Interviewer: What surface of the target does the binder cover?

Designer: A mostly helical patch, with some adjoining loop, on a DUF19 domain-containing protein from Candidatus Atelocyanobacterium thalassa. The binder is an antibody Fv. Nothing here has been made or tested; structures and binding effects alike are computed.

Interviewer: The target sequence is: MILLKHKFNLLKVCIGSLIINLYIIPLNIYTNAQNSWNQYSVCINQLKKFEIEGEDAATACSDALIPKELSKCVSIIGNTTQINGNDSLRACFQVRRPVDLGNCVANIYQIFPSQTYINTNLDINKTNSLTLLDSCRSSLNPKLYSECVIATIKEVENITHIKAMSICLTAENMF

The starting design, numbered sequentially along each chain, is: VH: QVQLKQSGPGLVQPSQSLSITCTVSGFSLTDSAVHWVRQSPGKGLEWLGVIFWYGETYYNTPFTSRLSINKDNSKSQVFFKMNSLQSNDTAIYYCARGGFGPFAPLDYWGQGTLVTVSA VL: DILLTQSPVILSVSPGERVSFSCRASQSVRHFLHWYQQRTNGSPRLLIKYADESADGIPSRFSGSGSGTDFTLSINSVESEDIADYYCQQTNQLPLTFGAGTKLELK

Computed backbone of the complex, before any changes:
């Protein structure tokens, strides 16, 4: 009886020390990680890189289903195209799968080399960018849509990019 | 596990052609661009040209008349050919992977091919 | 063509010191500025992409900052393996162009 009580008391002391150490470890980990991880801070900081005002970024990130995917969408477009950050944000915010939109825009844009978009008329470049954003946003399957547009431009002689985008979007609706 | 492996001759006679094959693994040429860059003491790192995943090529202006870049997607090979080499073409020639389009950085590089054009 | 000017030409530092590399573009390249490391007898290695994003597998001591025309690469605590040449490169427009490089050496 007495020997069993001493063993039980030693076990309680060991368990008590273990519990205290476990609480200390998680608190220290949380404190060290807090500045490097916060889904809203990551989202806002990523959006601000693309000339989006902080209040607009905060509003968009707070209203997003998954803030990290919203900012990823804008980042994909901002790193692969010359499309304006605010226009990209508007499109990315309007879709359920922002990363799929971002990839669609990036894929189609790449068949427009910088020399095709290097011109003296910024309004022409703006119109093409908005059309590309709208086409990928309207698509039911942006990945297949981008593959269709690229294939159509490569295989159909004398077709415009606007026409190829129209054909591939119309074909989606027939299925 | 992305790799770019270069082959081709290292010593070239003046006025001859240079051919280098870049064999890629760990990615598809249907998903990425391949760039060619050379490095020399006189001009440092100098971009020569690119072949995009969809097959179009762009060459730096000084090389447009004598540079040809082609690929075979099924063999995962990119072919670099430059004609009419002179002594100032002595350099290390690299192939490097770019992402989609001209805005992506060069994230993986071949081992380089030292090309010496004898005087 | 966009000219990239790197300074200084040589940086001599002791291990553990913080070091910064400068790159200036002759016109805006927005955030399409990238940094490469090249060790002796090695190929260039991508360190920083799009001005401030680390490439895969790059130690956290490397960081980038800047936009437009003025860019900085920083190493917050230099290690002996960081001895190399460092190049900036722009992808804002063709032709792609590189800086002349900055050599990092230990004292």
């Amino acid at each position: 009886m007495i020997l069993l009580k001493h063993k039980f008391n030693l076990l309680k002391v060991c368990i008590g020390s273990l519990i205290i150490n476990l609480y200390i470890i998680p608190l220290n980990i949380y404190t060290n990680a807090q500045n490097s991880w916060n889904q809203y801070s990551v989202c806002i900081n990523q959006l601000k890189k693309f000339e989006i005002e902080g209040e607009d970024a905060a509003t968009a990130c707070s209203d997003a289903l998954i803030p990290k995917e919203l900012s990823k969408c804008v980042s994909i477009i901002g790193n692969t195209t010359q499309i304006n950050g605010n226009d990209s944000l508007r499109a990315c915010f309007q879709v359920r799968r922002p990363v799929d939109l971002g990839n669609c825009v990036a894929n189609i844009y790449q068949i427009f080399p910088s020399q095709t978009y290097i011109n003296t008329n910024l309004d022409i470049n703006k119109t093409n960018s908005l059309t590309l954003l709208d086409s990928c946003r309207s698509s039911l399957n942006p990945k297949l849509y981008s593959e269709c547009v690229i294939a159509t431009i490569k295989e159909v002689e004398n077709i415009t990019h606007i026409k190829a985008m129209s054909i591939c979007l119309t074909a989606e609706n027939m299925f | 596990q992305v790799q770019l492996k270069q082959s081709g001759p290292g010593l070239v006679q003046p006025s001859q052609s240079l051919s280098i094959t870049c064999t890629v693994s760990g990615f598809s040429l249907t998903d990425s661009a391949v760039h060619w860059v050379r490095q020399s003491p006189g001009k440092g790192l100098e971009w020569l040209g690119v072949i995009f995943w969809y097959g179009e090529t762009y060459y730096n202006t000084p090389f447009t008349s004598r540079l040809s870049i082609n690929k075979d997607n099924s063999k995962s090979q990119v072919f670099f050919k430059m004609n009419s080499l002179q002594s100032n073409d002595t350099a290390i020639y690299y192939c490097a992977r770019g992402g989609f389009g001209p805005f992506a950085p060069l994230d993986y590089w071949g081992q380089g091919t030292l090309v010496t054009v004898s005087a | 063509d966009i000219l990239l000017t790197q300074s200084p030409v040589i940086l001599s530092v002791s291990p553990g010191e913080r070091v910064s590399f400068s790159c200036r573009a002759s016109q805006s390249v927005r955030h399409f500025l990238h940094w490469y490391q090249q060790r002796t007898n090695g190929s260039p290695r991508l360190l920083i992409k799009y001005a401030d994003e680390s490439a895969d597998g790059i130690p956290s001591r490397f960081s980038g900052s800047g936009s437009g025309t003025d860019f900085t690469l920083s190493i917050n605590s230099v290690e002996s393996e960081d001895i190399a040449d460092y190049y900036c490169q722009q992808t804002n427009q063709l032709p792609l162009t590189f800086g002349a490089g900055t050599k990092l050496e230990l004292k």

How do they meet?

Designer: VL covers the target's Lys49, Phe50, Gly78 and Asn79. VH covers its Thr80 to Gln82, Gln110, Ile111 and Ile150.

Interviewer: The first step changes VL Phe32, which rests against the target's Asn79 from CDR-L1, to Trp. Does that weaken the predicted interaction?

Designer: Yes, greatly. No reliable pose emerges, so there are no contacts to explain why. The starting design remains the current lead.

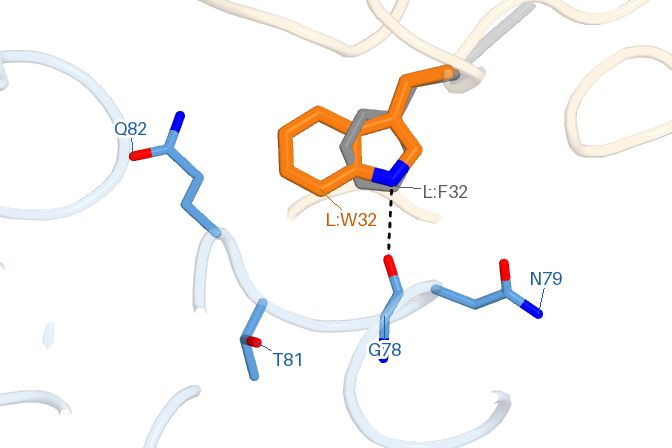
VL Phe32 to Trp near the target's Asn79 and Gln82, with the old side chain gray, the new one orange and target residues blue. In every panel, a dashed line is a polar contact in that particular model; the text goes by what most predictions agree on, which may be fewer bonds.

Interviewer: Next are VH Phe100 to Tyr and VL Glu53 to Arg. Phe100, in CDR-H3, lies against the target's Gln110; Glu53, in CDR-L2, forms a salt bridge with its Lys49 and a hydrogen bond with Asn79. True or false: this variant is predicted to bind less tightly.

Designer: True, much less, and its placement is uncertain. Arginine may repel Lys49, but the two substitutions cannot be judged separately.

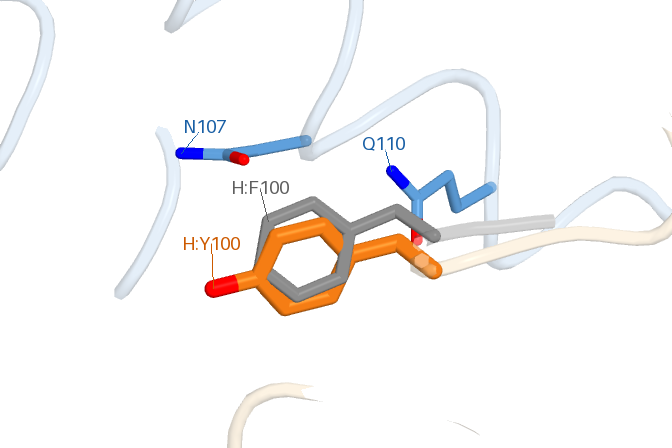
VH Phe100 to Tyr near the target's Asn107 and Gln110, overlaid on the earlier pose.

Interviewer: VH Tyr54, in CDR-H2, contacts the target's Gln110 and Ile111 and hydrogen-bonds to the Gln110 backbone. True or false: Tyr54 to Ile would boost predicted affinity.

Designer: False; it goes down. Isoleucine only grazes Ile111. VH Phe52 and VL Leu94 gain contact with the target's Tyr117, apparently too little to replace the lost ring and hydrogen bond.

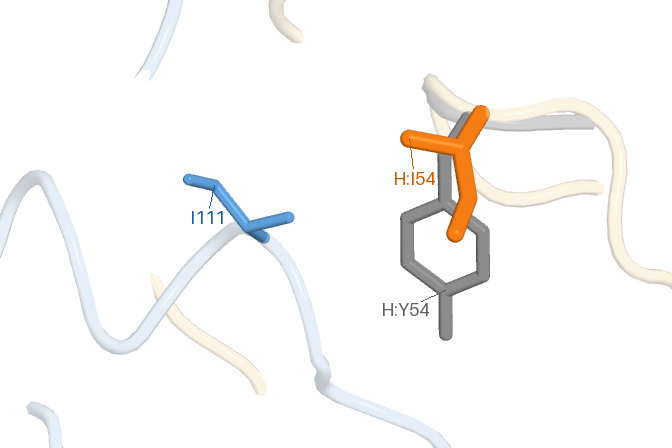
VH Tyr54 to Ile beside the target's Ile111, with the old binder overlaid on the new pose.

Interviewer: With VH Phe100 to Trp, at the target's Gln110, is binding modelled as less or more avid?

Designer: Less avid, with no dependable pose. The larger indole may not fit where the phenyl ring does.

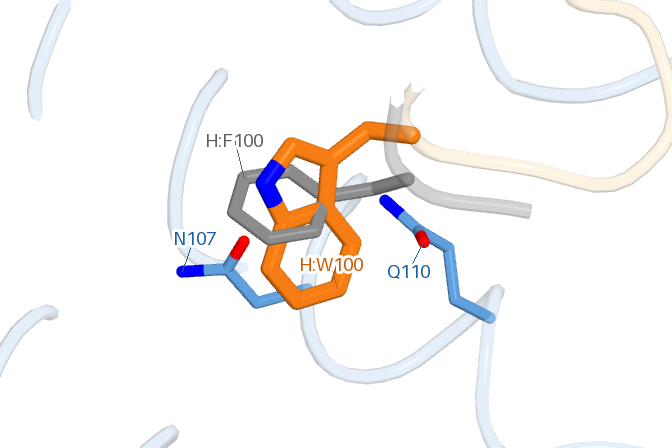
VH Phe100 to Trp near the target's Asn107 and Gln110.

Interviewer: VH Gly98 in CDR-H3 and VL Leu94 in CDR-L3 have no steady target contact. Tell me if Gly98 to Leu with Leu94 to Ala compromises predicted binding.

Designer: Yes, severely, and the pose is unresolved. Lost contacts don't explain it; either substitution might disturb the shape of its loop.

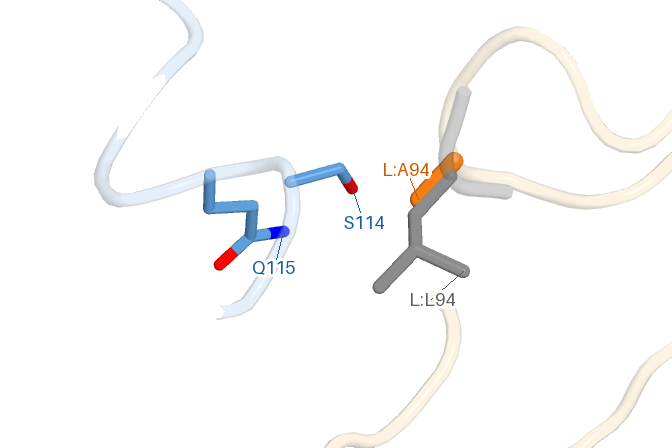
VL Leu94 to Ala near the target's Ser114 and Gln115, overlaid on the earlier pose.

Interviewer: Now come VH Phe100 to Gly and VH Phe103 to Leu. In CDR-H3, the first ring meets the target's Gln110, the second its Thr80, Thr81 and Gln82. Does the modelled interaction weaken?

Designer: Yes, sharply, leaving no trustworthy pose. Removing both rings probably costs much of the loop's packing surface, though each one's share is unknown.

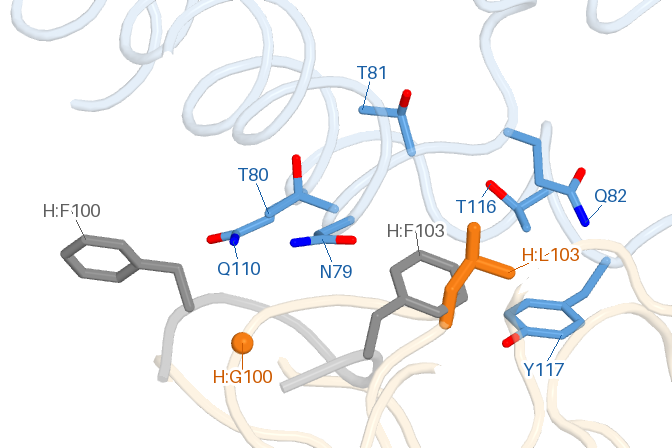
VH Phe100 to Gly and Phe103 to Leu near the target's Thr80, Thr81, Gln82 and Gln110.

Interviewer: VH Gly101, in the same loop, just brushes the target's Gln110. True or false: Gly101 to Leu is expected to bind less tightly.

Designer: True, far less, and the binder finds no settled position. The loop may need glycine's backbone freedom, or lack room for a side chain.

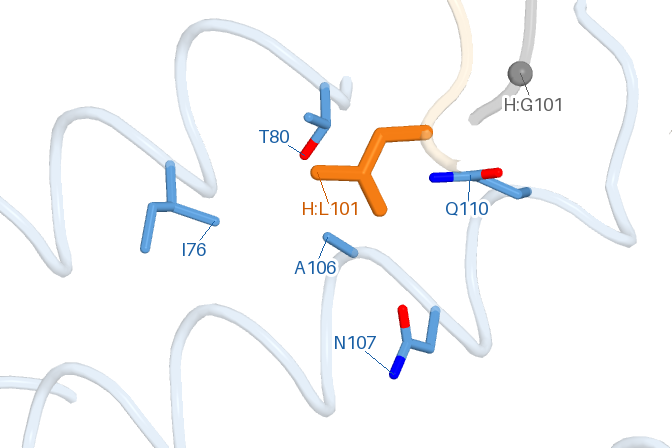
VH Gly101 to Leu near the target's Thr80, Ala106 and Gln110, overlaid on the earlier pose.

Interviewer: True or false: VH Phe100 to Ser, replacing the ring on the target's Gln110, would raise computed affinity.

Designer: False; it falls, and the pose is doubtful. With both smaller serine and larger tryptophan faring worse, phenylalanine seems well matched to this spot.

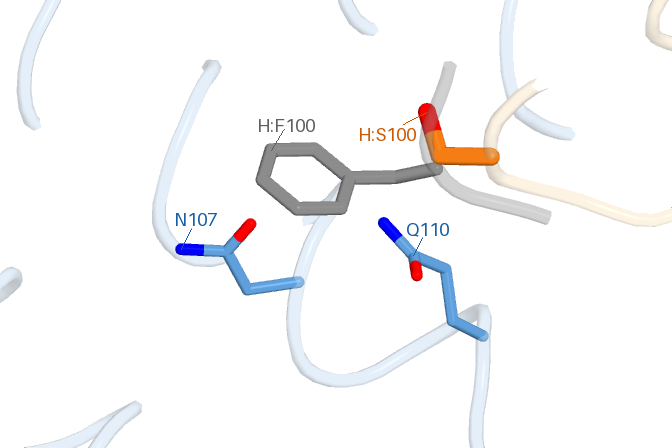
VH Phe100 to Ser near the target's Asn107 and Gln110.

Interviewer: Take VH Tyr58 to Phe with VL Phe32 to Trp. Tyr58, in CDR-H2, skims the target's Pro113, while Phe32 sits on its Asn79. Is predicted binding less or more avid?

Designer: Less avid, with no pose firm enough to show why. The starting design still leads.

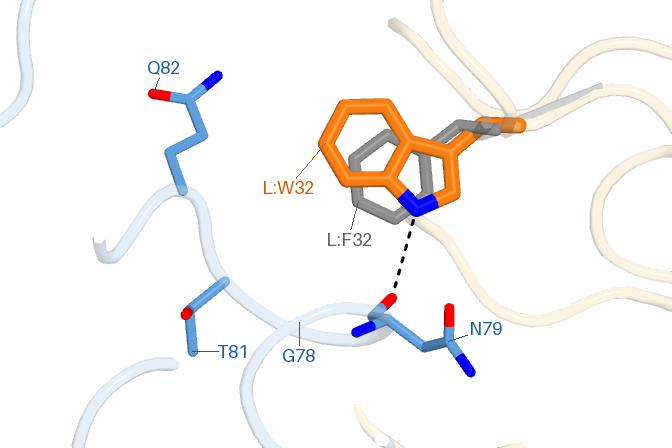
VL Phe32 to Trp near the target's Gly78, Asn79 and Gln82.

Interviewer: In CDR-H2, VH Tyr54 engages the target's Gln110 and Ile111, and VH Glu56 grazes its Pro113. Tell me if Tyr54 to Leu with Glu56 to Asp compromises modelled binding.

Designer: It doesn't; it strengthens it, and this becomes the current lead. Leu54 lightly touches the target's Ile111 and Ile153, Asp56 brushes Pro113 and Ser114, and VL Asp52 gains packing against Lys49. These modest contacts don't clearly explain the gain, and neither substitution can take sole credit.

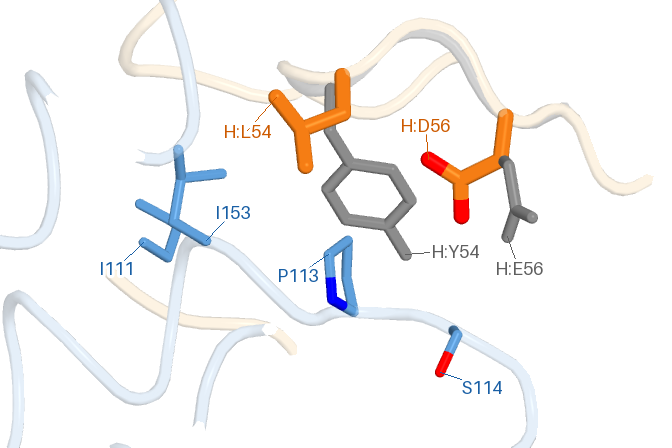
VH Tyr54 to Leu and Glu56 to Asp near the target's Ile111, Pro113, Ser114 and Ile153, with the old binder overlaid on the new pose.

Interviewer: VH Phe103 lies across the target's Thr80 to Gln82. Does Phe103 to Thr weaken the predicted interaction?

Designer: Yes, it does. Threonine hydrogen-bonds to the target's Asn79 backbone and keeps contact with Gln82, but loses Thr80 and Thr81. Elsewhere, VH Leu54 settles against Ile111, and VL Tyr50 and Asn92 add hydrogen bonds to the Asn79 backbone and Gln82, respectively. Broad ring packing seems worth more than these gains.

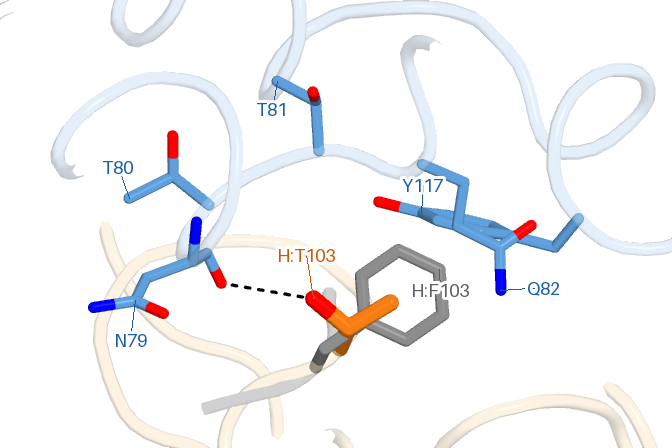
VH Phe103 to Thr beside the target's Asn79, Thr80, Thr81 and Gln82.

Interviewer: VH Pro105, in CDR-H3, makes no steady target contact. True or false: Pro105 to Gly is predicted to bind less tightly than the current lead.

Designer: False; it binds more tightly in the model and is carried forward. Glycine makes no steady contact either, so the effect is presumably indirect: a freer backbone may help the loop seat its rings.

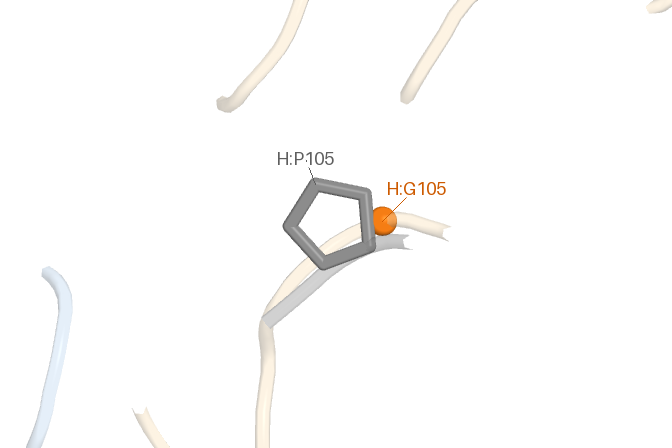
VH Pro105 to Gly, with no target residue close enough to be drawn.

Interviewer: VL Arg30, in CDR-L1, has only glancing contact with the target's Gln82. True or false: Arg30 to Gln would boost expected affinity.

Designer: False; it stays about level, so Arg30 remains. Glutamine skims Gln82 too, suggesting that the charge matters little here.

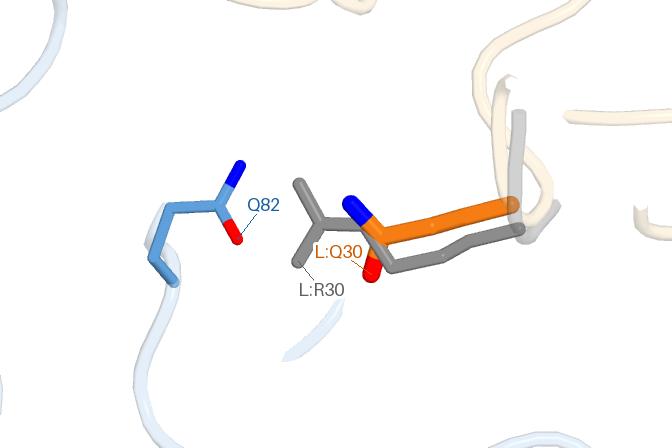
VL Arg30 to Gln beside the target's Gln82.

Interviewer: VL Phe32 still rests on the target's Asn79. Is Phe32 to Trp predicted to bind less or more avidly than the current lead?

Designer: More avidly, and it takes the lead. Tryptophan hydrogen-bonds to the Asn79 backbone and reaches the target's Gln82. VL His31 gains packing on Asn79, while VH Phe52 loses contact with Tyr117. The indole offers a hydrogen-bond donor and extra surface, which probably help. Since this substitution fares badly in the starting design, its benefit appears to depend on the intervening VH changes.

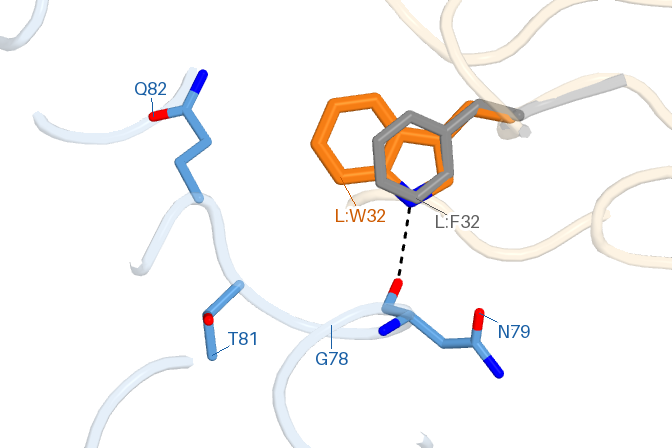
VL Phe32 to Trp beside the target's Asn79 and Gln82.

Interviewer: In this lead, VH Asp56 hydrogen-bonds to the target's Ser114. Tell me if Asp56 to Ser compromises computed binding.

Designer: Yes, badly. Serine hardly reaches Ser114, and VH Tyr58 loses its own hydrogen bond to that residue. The carboxylate likely anchors a small network that a shorter, neutral side chain cannot hold.

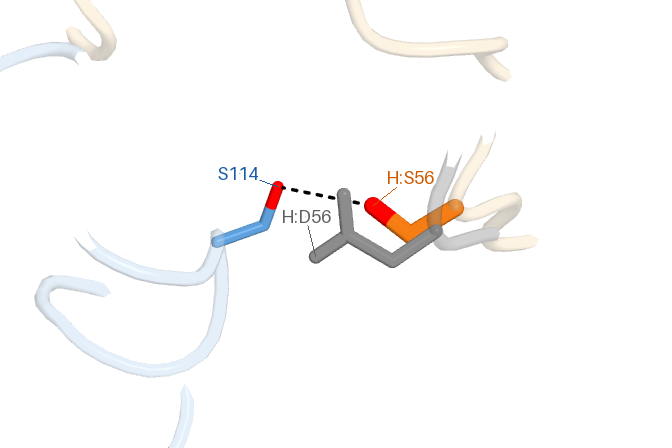
VH Asp56 to Ser beside the target's Ser114.

Interviewer: Consider VH Tyr58 to Ser with VH Phe103 to Trp. Tyr58 hydrogen-bonds to the target's Ser114 and packs against it and Ile118; Phe103 covers Thr80 to Gln82. Does the predicted interaction weaken?

Designer: Yes, greatly, and no credible pose remains. Lost reach at position 58, crowding at 103, or both could be responsible.

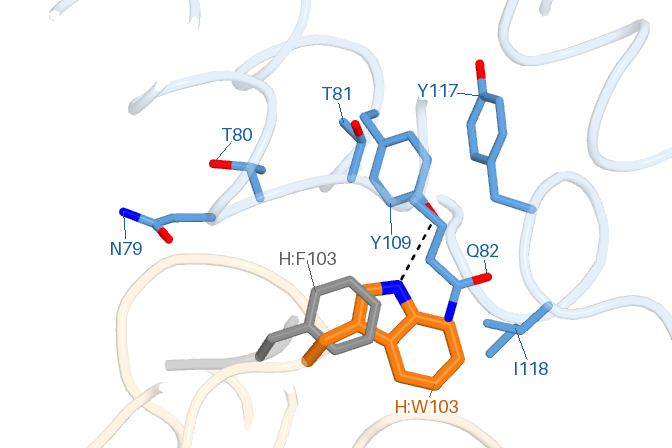
VH Phe103 to Trp near the target's Thr80, Thr81, Gln82 and Tyr117.

Interviewer: Which design is best overall?

Designer: The one carrying VH Tyr54 to Leu, Glu56 to Asp and Pro105 to Gly, plus VL Phe32 to Trp. Its predicted binding is far better than the starting design's, and its interface is modelled with confidence.

Its sequence is: VH: QVQLKQSGPGLVQPSQSLSITCTVSGFSLTDSAVHWVRQSPGKGLEWLGVIFWLGDTYYNTPFTSRLSINKDNSKSQVFFKMNSLQSNDTAIYYCARGGFGPFAGLDYWGQGTLVTVSA VL: DILLTQSPVILSVSPGERVSFSCRASQSVRHWLHWYQQRTNGSPRLLIKYADESADGIPSRFSGSGSGTDFTLSINSVESEDIADYYCQQTNQLPLTFGAGTKLELK

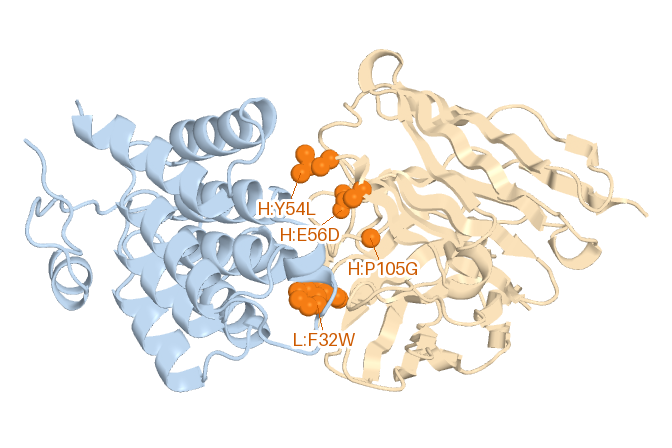
The final complex, with the target pale blue, the binder pale orange and side chains that differ from the start as orange spheres.

Interviewer: What does this target want from a binder?

Designer: The predictions favor aromatic packing supported by well-placed polar groups. In VH, they favor Phe100 against the target's Thr80, Ala106, Asn107 and Gln110, and Phe103 across Thr80 to Gln82, with glycine at 101 and 105. Asp56 and Tyr58 share hydrogen bonds to the target's Ser114. VH Trp53 holds Gln110 and Pro102 meets Tyr109 and Tyr117, though neither binder residue is varied.

In VL, the favored design has acidic Asp52 and Glu53 at the target's Lys49, His31 and Tyr50 around Lys49 and Asn79, and Leu94 against Ile118. Trp32 suits Asn79 and Gln82, but is favored only with the VH changes in place.

The predictions argue against resizing VH Phe100, shrinking Phe103, adding bulk at Gly101 or replacing Asp56 with serine and, less certainly, against a positive charge facing the target's Lys49.